The starting design is a nanobody that sits against a DUF3783 domain-containing protein from Lactonifactor. Its CDR1 and CDR2 loops meet one target helix, while CDR3 runs along a strand and reaches a helix near the C terminus. All structures and binding effects here are computed predictions, not experimental findings.

Target: MNPGCTVLLYNITDPGRKQKIKFICVRLGAKIITVEPAEYLQPVGALAKIPGMEKGAEAYEGPGFSEEMMLLKGFTDGQLNDLLRAFRRERLDKVNLKAVLTDTNREWNSLELYEELKREHEKMSGDPGQA

Starting nanobody: QVQLQESGGGLVQAGGSLRLSCAASGTILLIDTMGWYRQAPGKERELVASITSDGITNYADSVKGRFTISRDNAKNTVYLQMNSLKPEDTAVYYCAVEAFTYTRGIPYRRYWGQGTQVTVSS

Numbering is sequential along each chain, with no antibody scheme. The binder's Asp32 and Asp54 pair with target Arg88, its Phe100 rests on target Leu72, Leu80 and Val100, and its Arg104 and Arg109 face target glutamates. Each trial edits the baseline, the best binder so far.

Trial 1 changes aspartate 32 to valine in CDR1. The aspartate touches target Leu84 and forms a salt bridge with Arg88. The binder bearing valine is predicted to fall far below the baseline. No reliable pose emerges, probably because a nonpolar side chain cannot pair with the arginine.

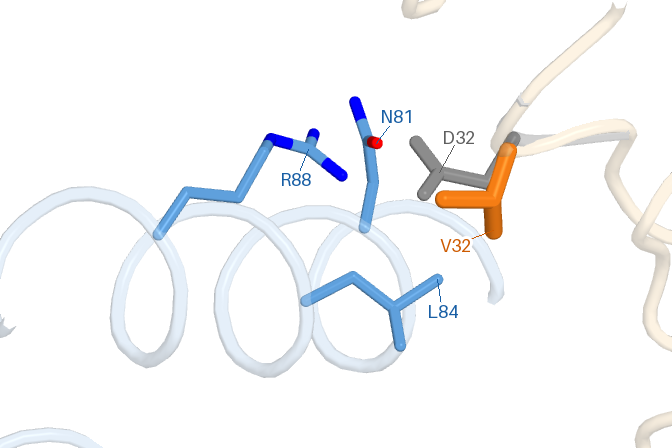
Aspartate 32 to valine, overlaid on the earlier pose near target Leu84 and Arg88, with the old side chain gray, the new orange and target residues blue. Throughout, dashed lines are the polar contacts of just the one model drawn; a bond that most other predictions lack is treated as absent in the text.

Trial 2 changes leucine 30 to isoleucine and aspartate 54 to glutamate. The leucine touches target Leu80 and Asn81; the CDR2 aspartate lies against Arg85 and pairs with Arg88. My read on the pair is a predicted gain in affinity, and both edits enter the baseline. Ile30 adds target Asp77, Glu54 bridges both arginines, and binder Ser53 shifts its hydrogen bond from target Asn81 to Arg85. The longer acid may reach better, though neither edit is tested alone.

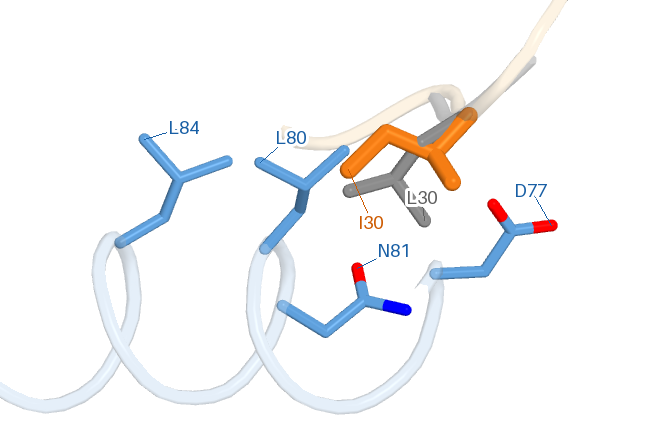
Leucine 30 to isoleucine beside target Asp77, Leu80 and Asn81.

Trial 3 changes arginine 109 to proline in CDR3. In this baseline, the arginine bonds to both the backbone and the carboxylate of target Glu116. For this edit, predicted binding is much lower. The binder cannot be confidently placed, perhaps because proline's constrained backbone distorts the loop.

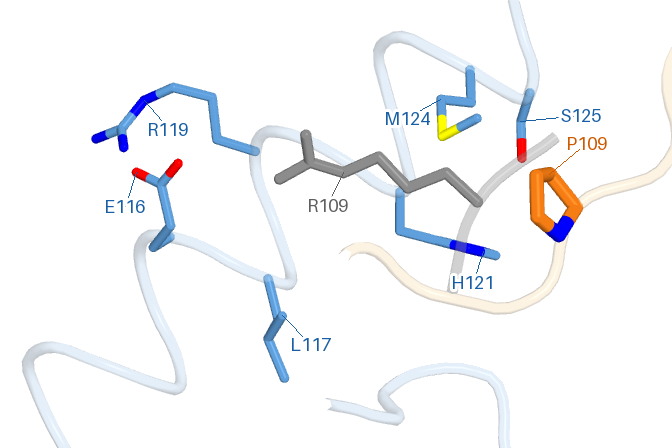
Arginine 109 to proline near target Glu116, His121 and Met124.

Trial 4 changes tyrosine 108 to glycine and tyrosine 111 to alanine, both in CDR3. Tyr108 lies against target Leu84 and Lys98 and shares a backbone hydrogen bond with the lysine; Tyr111 has no consistent partner. Versus the baseline, the variant is expected to bind far worse. Its pose is uncertain. Losing the Tyr108 ring and loosening that backbone is the likelier cause.

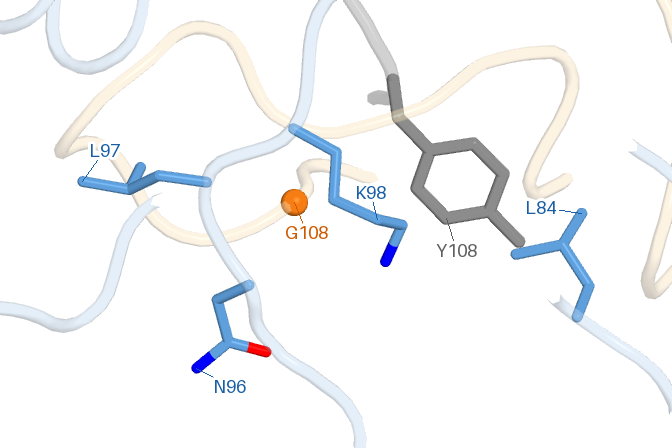
Tyrosine 108 to glycine, overlaid on the earlier pose near target Leu84 and Lys98.

Trial 5 changes aspartate 32 to glutamate and glutamate 54 to aspartate. Asp32 meets target Leu84 and Arg88, while Glu54 pairs with Arg85 and Arg88. On this target, the swap is a predicted impairment. The salt bridges survive, but position 54 no longer nestles against Arg85, binder Ser53 loses its hydrogen bond, and binder Leu29 leaves target Asp77 and Leu80. Side-chain length seems to matter along with charge.

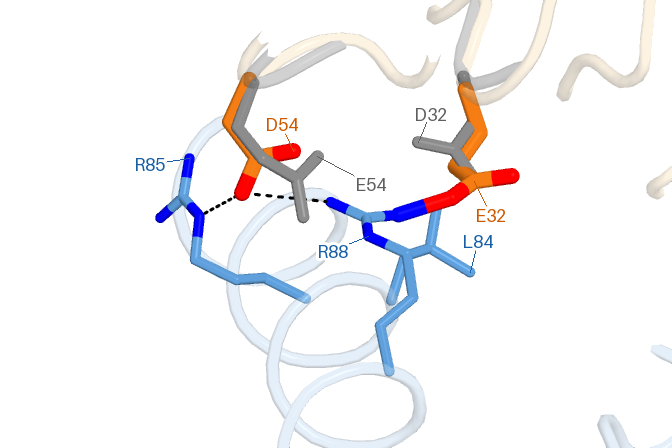
Glutamate 54 to aspartate and aspartate 32 to glutamate, with target Leu84, Arg85 and Arg88.

Trial 6 changes leucine 29 to phenylalanine and tyrosine 108 to arginine. The CDR1 leucine touches target Asp77 and Leu80, and the tyrosine covers Leu84 and Lys98. The binder bearing both is predicted to underperform the baseline badly. No dependable pose results. Arginine may be repelled by target Lys98, or phenylalanine may crowd the helix.

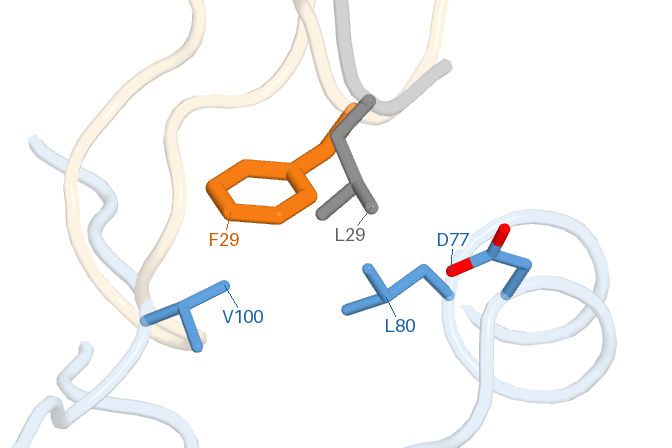
Leucine 29 to phenylalanine, overlaid on the earlier pose near target Asp77 and Leu80.

Trial 7 changes arginine 104 to valine. This CDR3 arginine leans on target Trp108 and pairs with Glu116, though it sits near the like-charged Arg119. I read the prediction as a large loss in affinity. Valine keeps only the tryptophan contact, suggesting that reaching the glutamate outweighs any nearby repulsion.

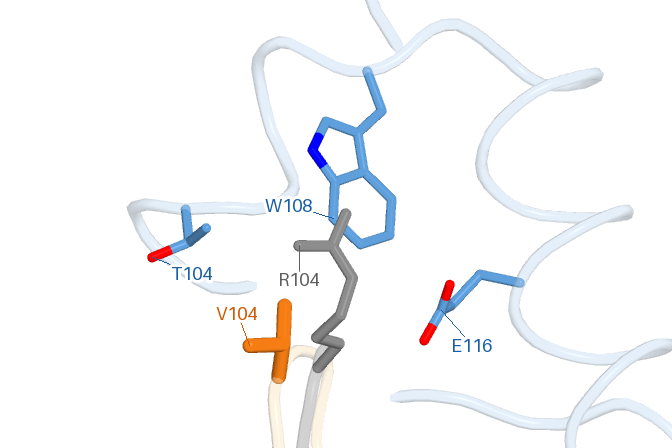
Arginine 104 to valine beside target Thr104, Trp108 and Glu116.

Trial 8 changes glutamate 54 to glutamine, at the acid that pairs with target Arg85 and Arg88. For glutamine, computed binding is much lower. It still touches Arg85, but both salt bridges vanish, as does the hydrogen bond from binder Ser53. Since the two side chains are nearly the same size, charge is the likely explanation.

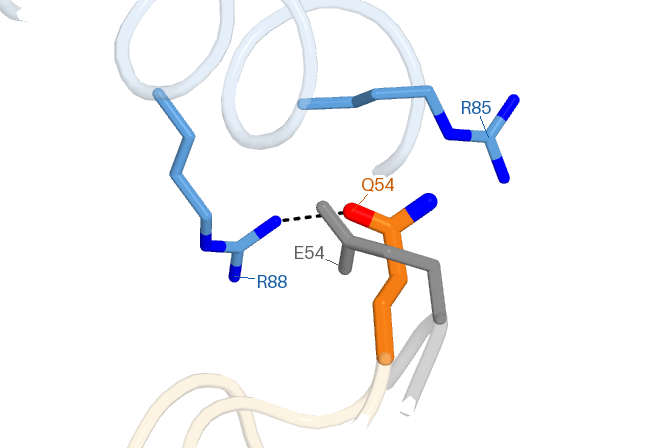
Glutamate 54 to glutamine beside target Arg85 and Arg88.

Trial 9 changes aspartate 32 to glutamate and serine 53 to histidine. The aspartate meets target Leu84 and Arg88, and the CDR2 serine hydrogen-bonds to Arg85. Against the baseline, this pair is modelled as binding far worse. Its placement is unresolved; two larger side chains may not fit against this helix.

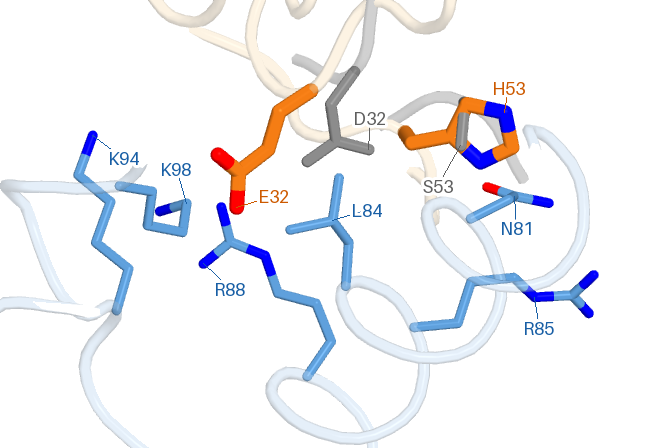
Aspartate 32 to glutamate and serine 53 to histidine, near target Leu84, Arg85 and Arg88.

Trial 10 changes aspartate 32 to asparagine and isoleucine 106 to methionine. Asp32 pairs with target Arg88. Ile106, in CDR3, touches target Val100 and Thr102 and bonds backbone to backbone with the valine. The predicted effect on target binding is a severe impairment. No trustworthy pose remains. Neutralizing position 32 echoes trial 1, although the flexible methionine may also contribute.

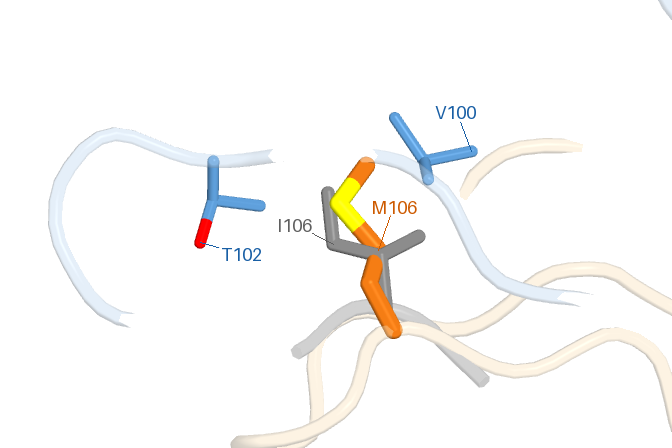
Isoleucine 106 to methionine beside target Val100 and Thr102.

Trial 11 changes proline 107 to phenylalanine in CDR3. The proline only grazes target Lys98, Ala99 and Leu117. The binder bearing phenylalanine is predicted to outperform the baseline, and replaces it. The ring contacts target Ala99, Trp108, Leu113, Glu116, Leu117 and Glu120, apparently filling a largely hydrophobic recess between strand and helix. That seems to outweigh binder Leu29 slipping off target Leu80 and binder Arg104 off target Trp108.

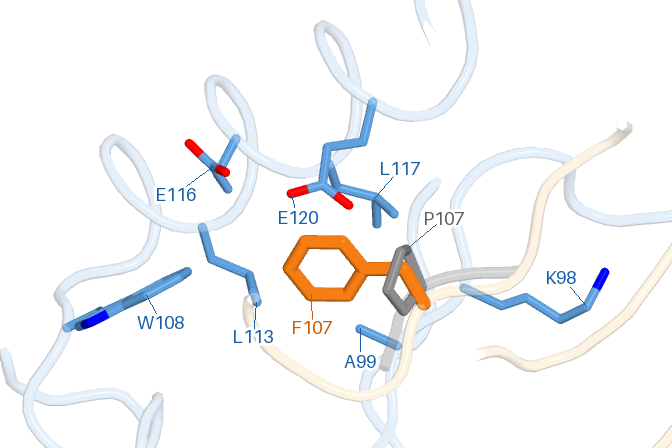
Proline 107 to phenylalanine among target Ala99, Trp108, Leu113 and Leu117.

Trial 12 changes phenylalanine 100 to tryptophan and tyrosine 108 to aspartate. Both CDR3 rings touch target Leu84 and Lys98, and Phe100 also reaches Leu72, Leu80 and Val100. My read is a large predicted drop in affinity. Trp100 loses target Leu72 and Val100, while Asp108 gains a salt bridge to Lys98 but loses the backbone bond. Binder Glu98 switches from target Lys94 to Arg88, which loses its pairing with binder Glu54. New charge pairs apparently cannot make up for the disturbed fit.

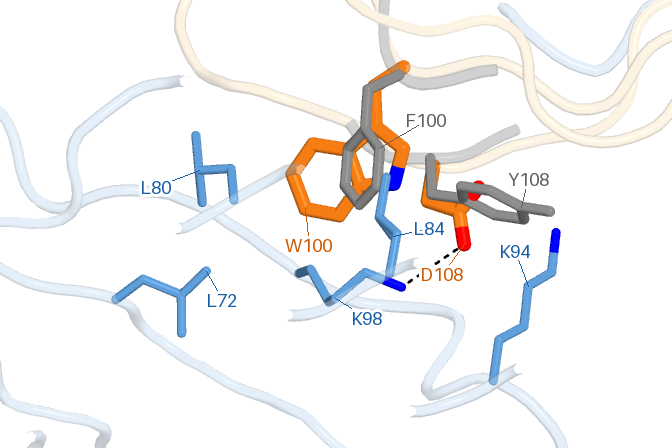
Phenylalanine 100 to tryptophan and tyrosine 108 to aspartate near target Leu72, Leu84 and Lys98, with the old binder overlaid on the new pose.

Trial 13 changes leucine 29 to tyrosine and glutamate 54 to glycine. The leucine touches target Asp77, and the glutamate bridges Arg85 and Arg88. For these edits, expected binding is far lower. Tyr29 hydrogen-bonds to Asp77 and reaches Leu80, but Gly54 holds no lasting contact and binder Ser53 loses its bond. Given trial 8, the missing acid is the likelier cause.

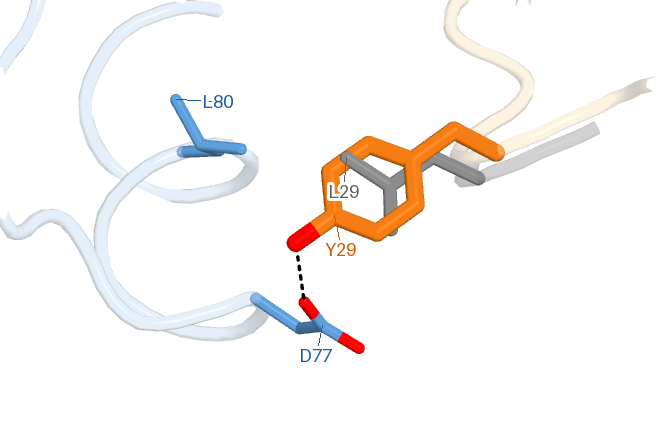
Leucine 29 to tyrosine beside target Asp77 and Leu80.

Trial 14 changes isoleucine 106 to leucine and tyrosine 108 to aspartate. The old residues lie along the target strand, making backbone bonds to Val100 and Lys98 respectively. Versus the baseline, the variant is predicted to bind much worse. No clear pose is found. Changing both side chains may unsettle the strand pairing.

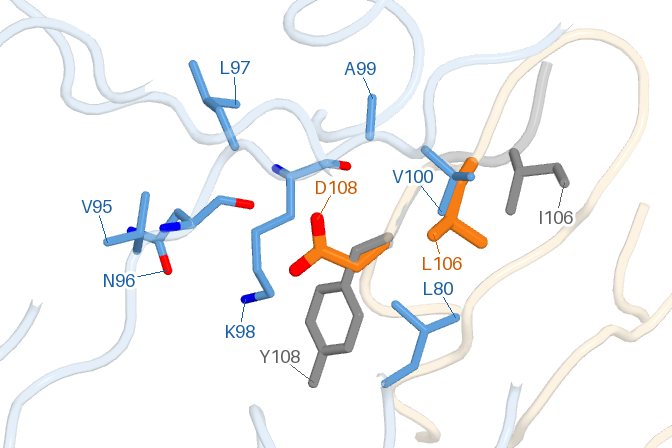
Isoleucine 106 to leucine and tyrosine 108 to aspartate, overlaid on the earlier pose near target Lys98 and Val100.

Trial 15 changes phenylalanine 107 to tryptophan and arginine 110 to tyrosine. Phe107 occupies the recess by target Leu113 and Leu117, and Arg110 sits near the like charge of target Lys94. On the target, this computes as a major impairment. Trp107 keeps the ring's partners except Glu120, and Tyr110 just brushes target Met124. These modest contact changes do not explain so large a loss.

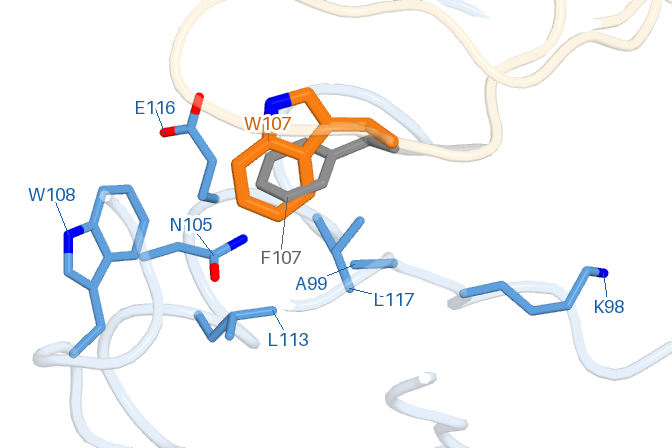
Phenylalanine 107 to tryptophan among target Ala99, Trp108, Leu113 and Leu117.

Trial 16 changes threonine 33 to isoleucine and arginine 109 to leucine. The CDR1 threonine skims target Arg88, and the arginine now pairs with target Glu120. The binder bearing both is predicted to beat the baseline, so both edits are kept. Ile33 remains peripheral, Leu109 lies against target Glu120 and His121, and the backbone of binder Tyr108 gains a hydrogen bond to that histidine. A closer fit may repay the lost salt bridge, though Ile33 could help indirectly.

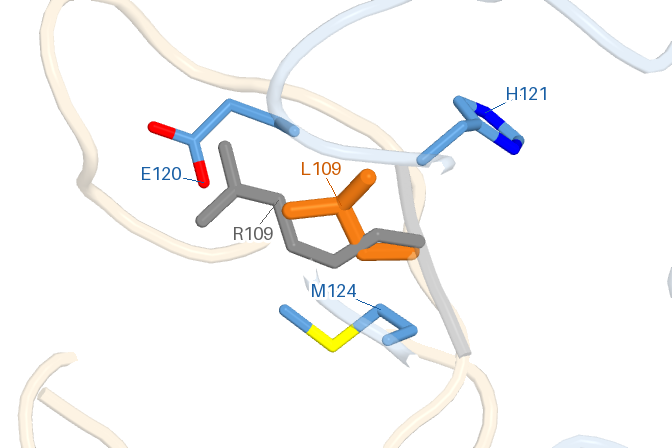
Arginine 109 to leucine beside target Glu120, His121 and Met124.

Trial 17 changes aspartate 32 to leucine, where the acid still touches target Leu84 and pairs with Arg88. I read this as a large predicted loss in affinity. Leucine contacts target Asn81 and Leu84 but forms no salt bridge. Binder Ile30 loses target Leu80 and Asn81, and binder Ser53 turns back to Asn81. The charge pair probably helps position both loops.

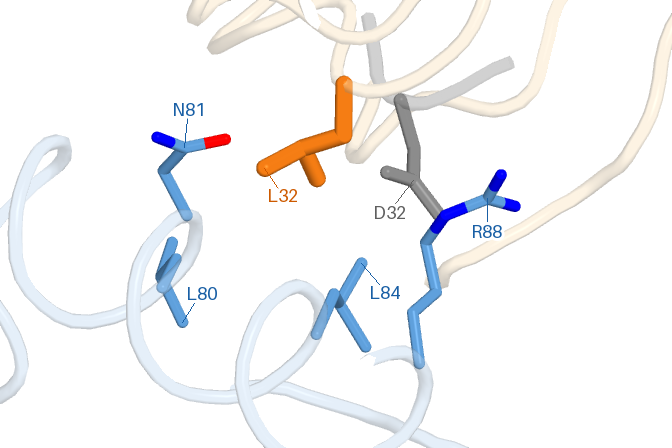
Aspartate 32 to leucine beside target Asn81, Leu84 and Arg88.

The best design is the one from trial 16, predicted to bind far better than the start, with a confidently modelled interface. It carries leucine 30 to isoleucine, threonine 33 to isoleucine, aspartate 54 to glutamate, proline 107 to phenylalanine and arginine 109 to leucine.

Final nanobody: QVQLQESGGGLVQAGGSLRLSCAASGTILIIDIMGWYRQAPGKERELVASITSEGITNYADSVKGRFTISRDNAKNTVYLQMNSLKPEDTAVYYCAVEAFTYTRGIFYLRYWGQGTQVTVSS

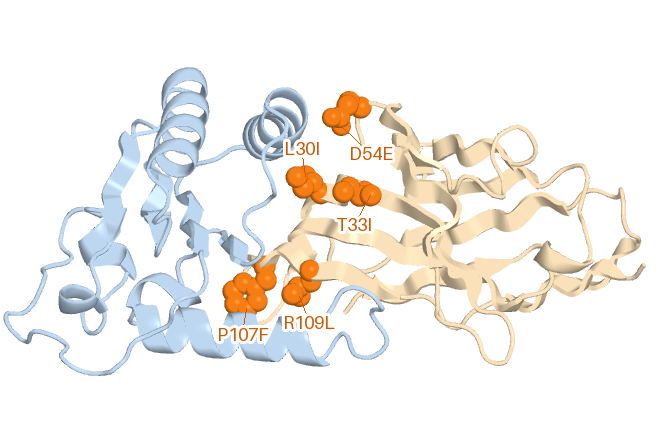
The final complex, with the target pale blue, the binder pale orange and side chains that differ from the start as orange spheres.

The predictions favor a binder that offers acids to target Arg85 and Arg88: aspartate at 32 and glutamate at 54, with Ser53 alongside. In CDR3 they favor phenylalanine at 107 for the hydrophobic recess and arginine at 104 for target Glu116. Single edits support the choices at 32, 54, 104 and 107.

The other evidence comes mostly from paired edits. Binder Phe100, Ile106 and Tyr108 cover the target's leucines and strand, and every variant replacing one fares far worse. Binder Ile30, Ile33 and Leu109 belong to favorable pairs, with their separate shares unknown. The predictions argue against neutralizing either acid, swapping their lengths, putting proline at 109, or giving up the ring at 108 for glycine or a charged side chain.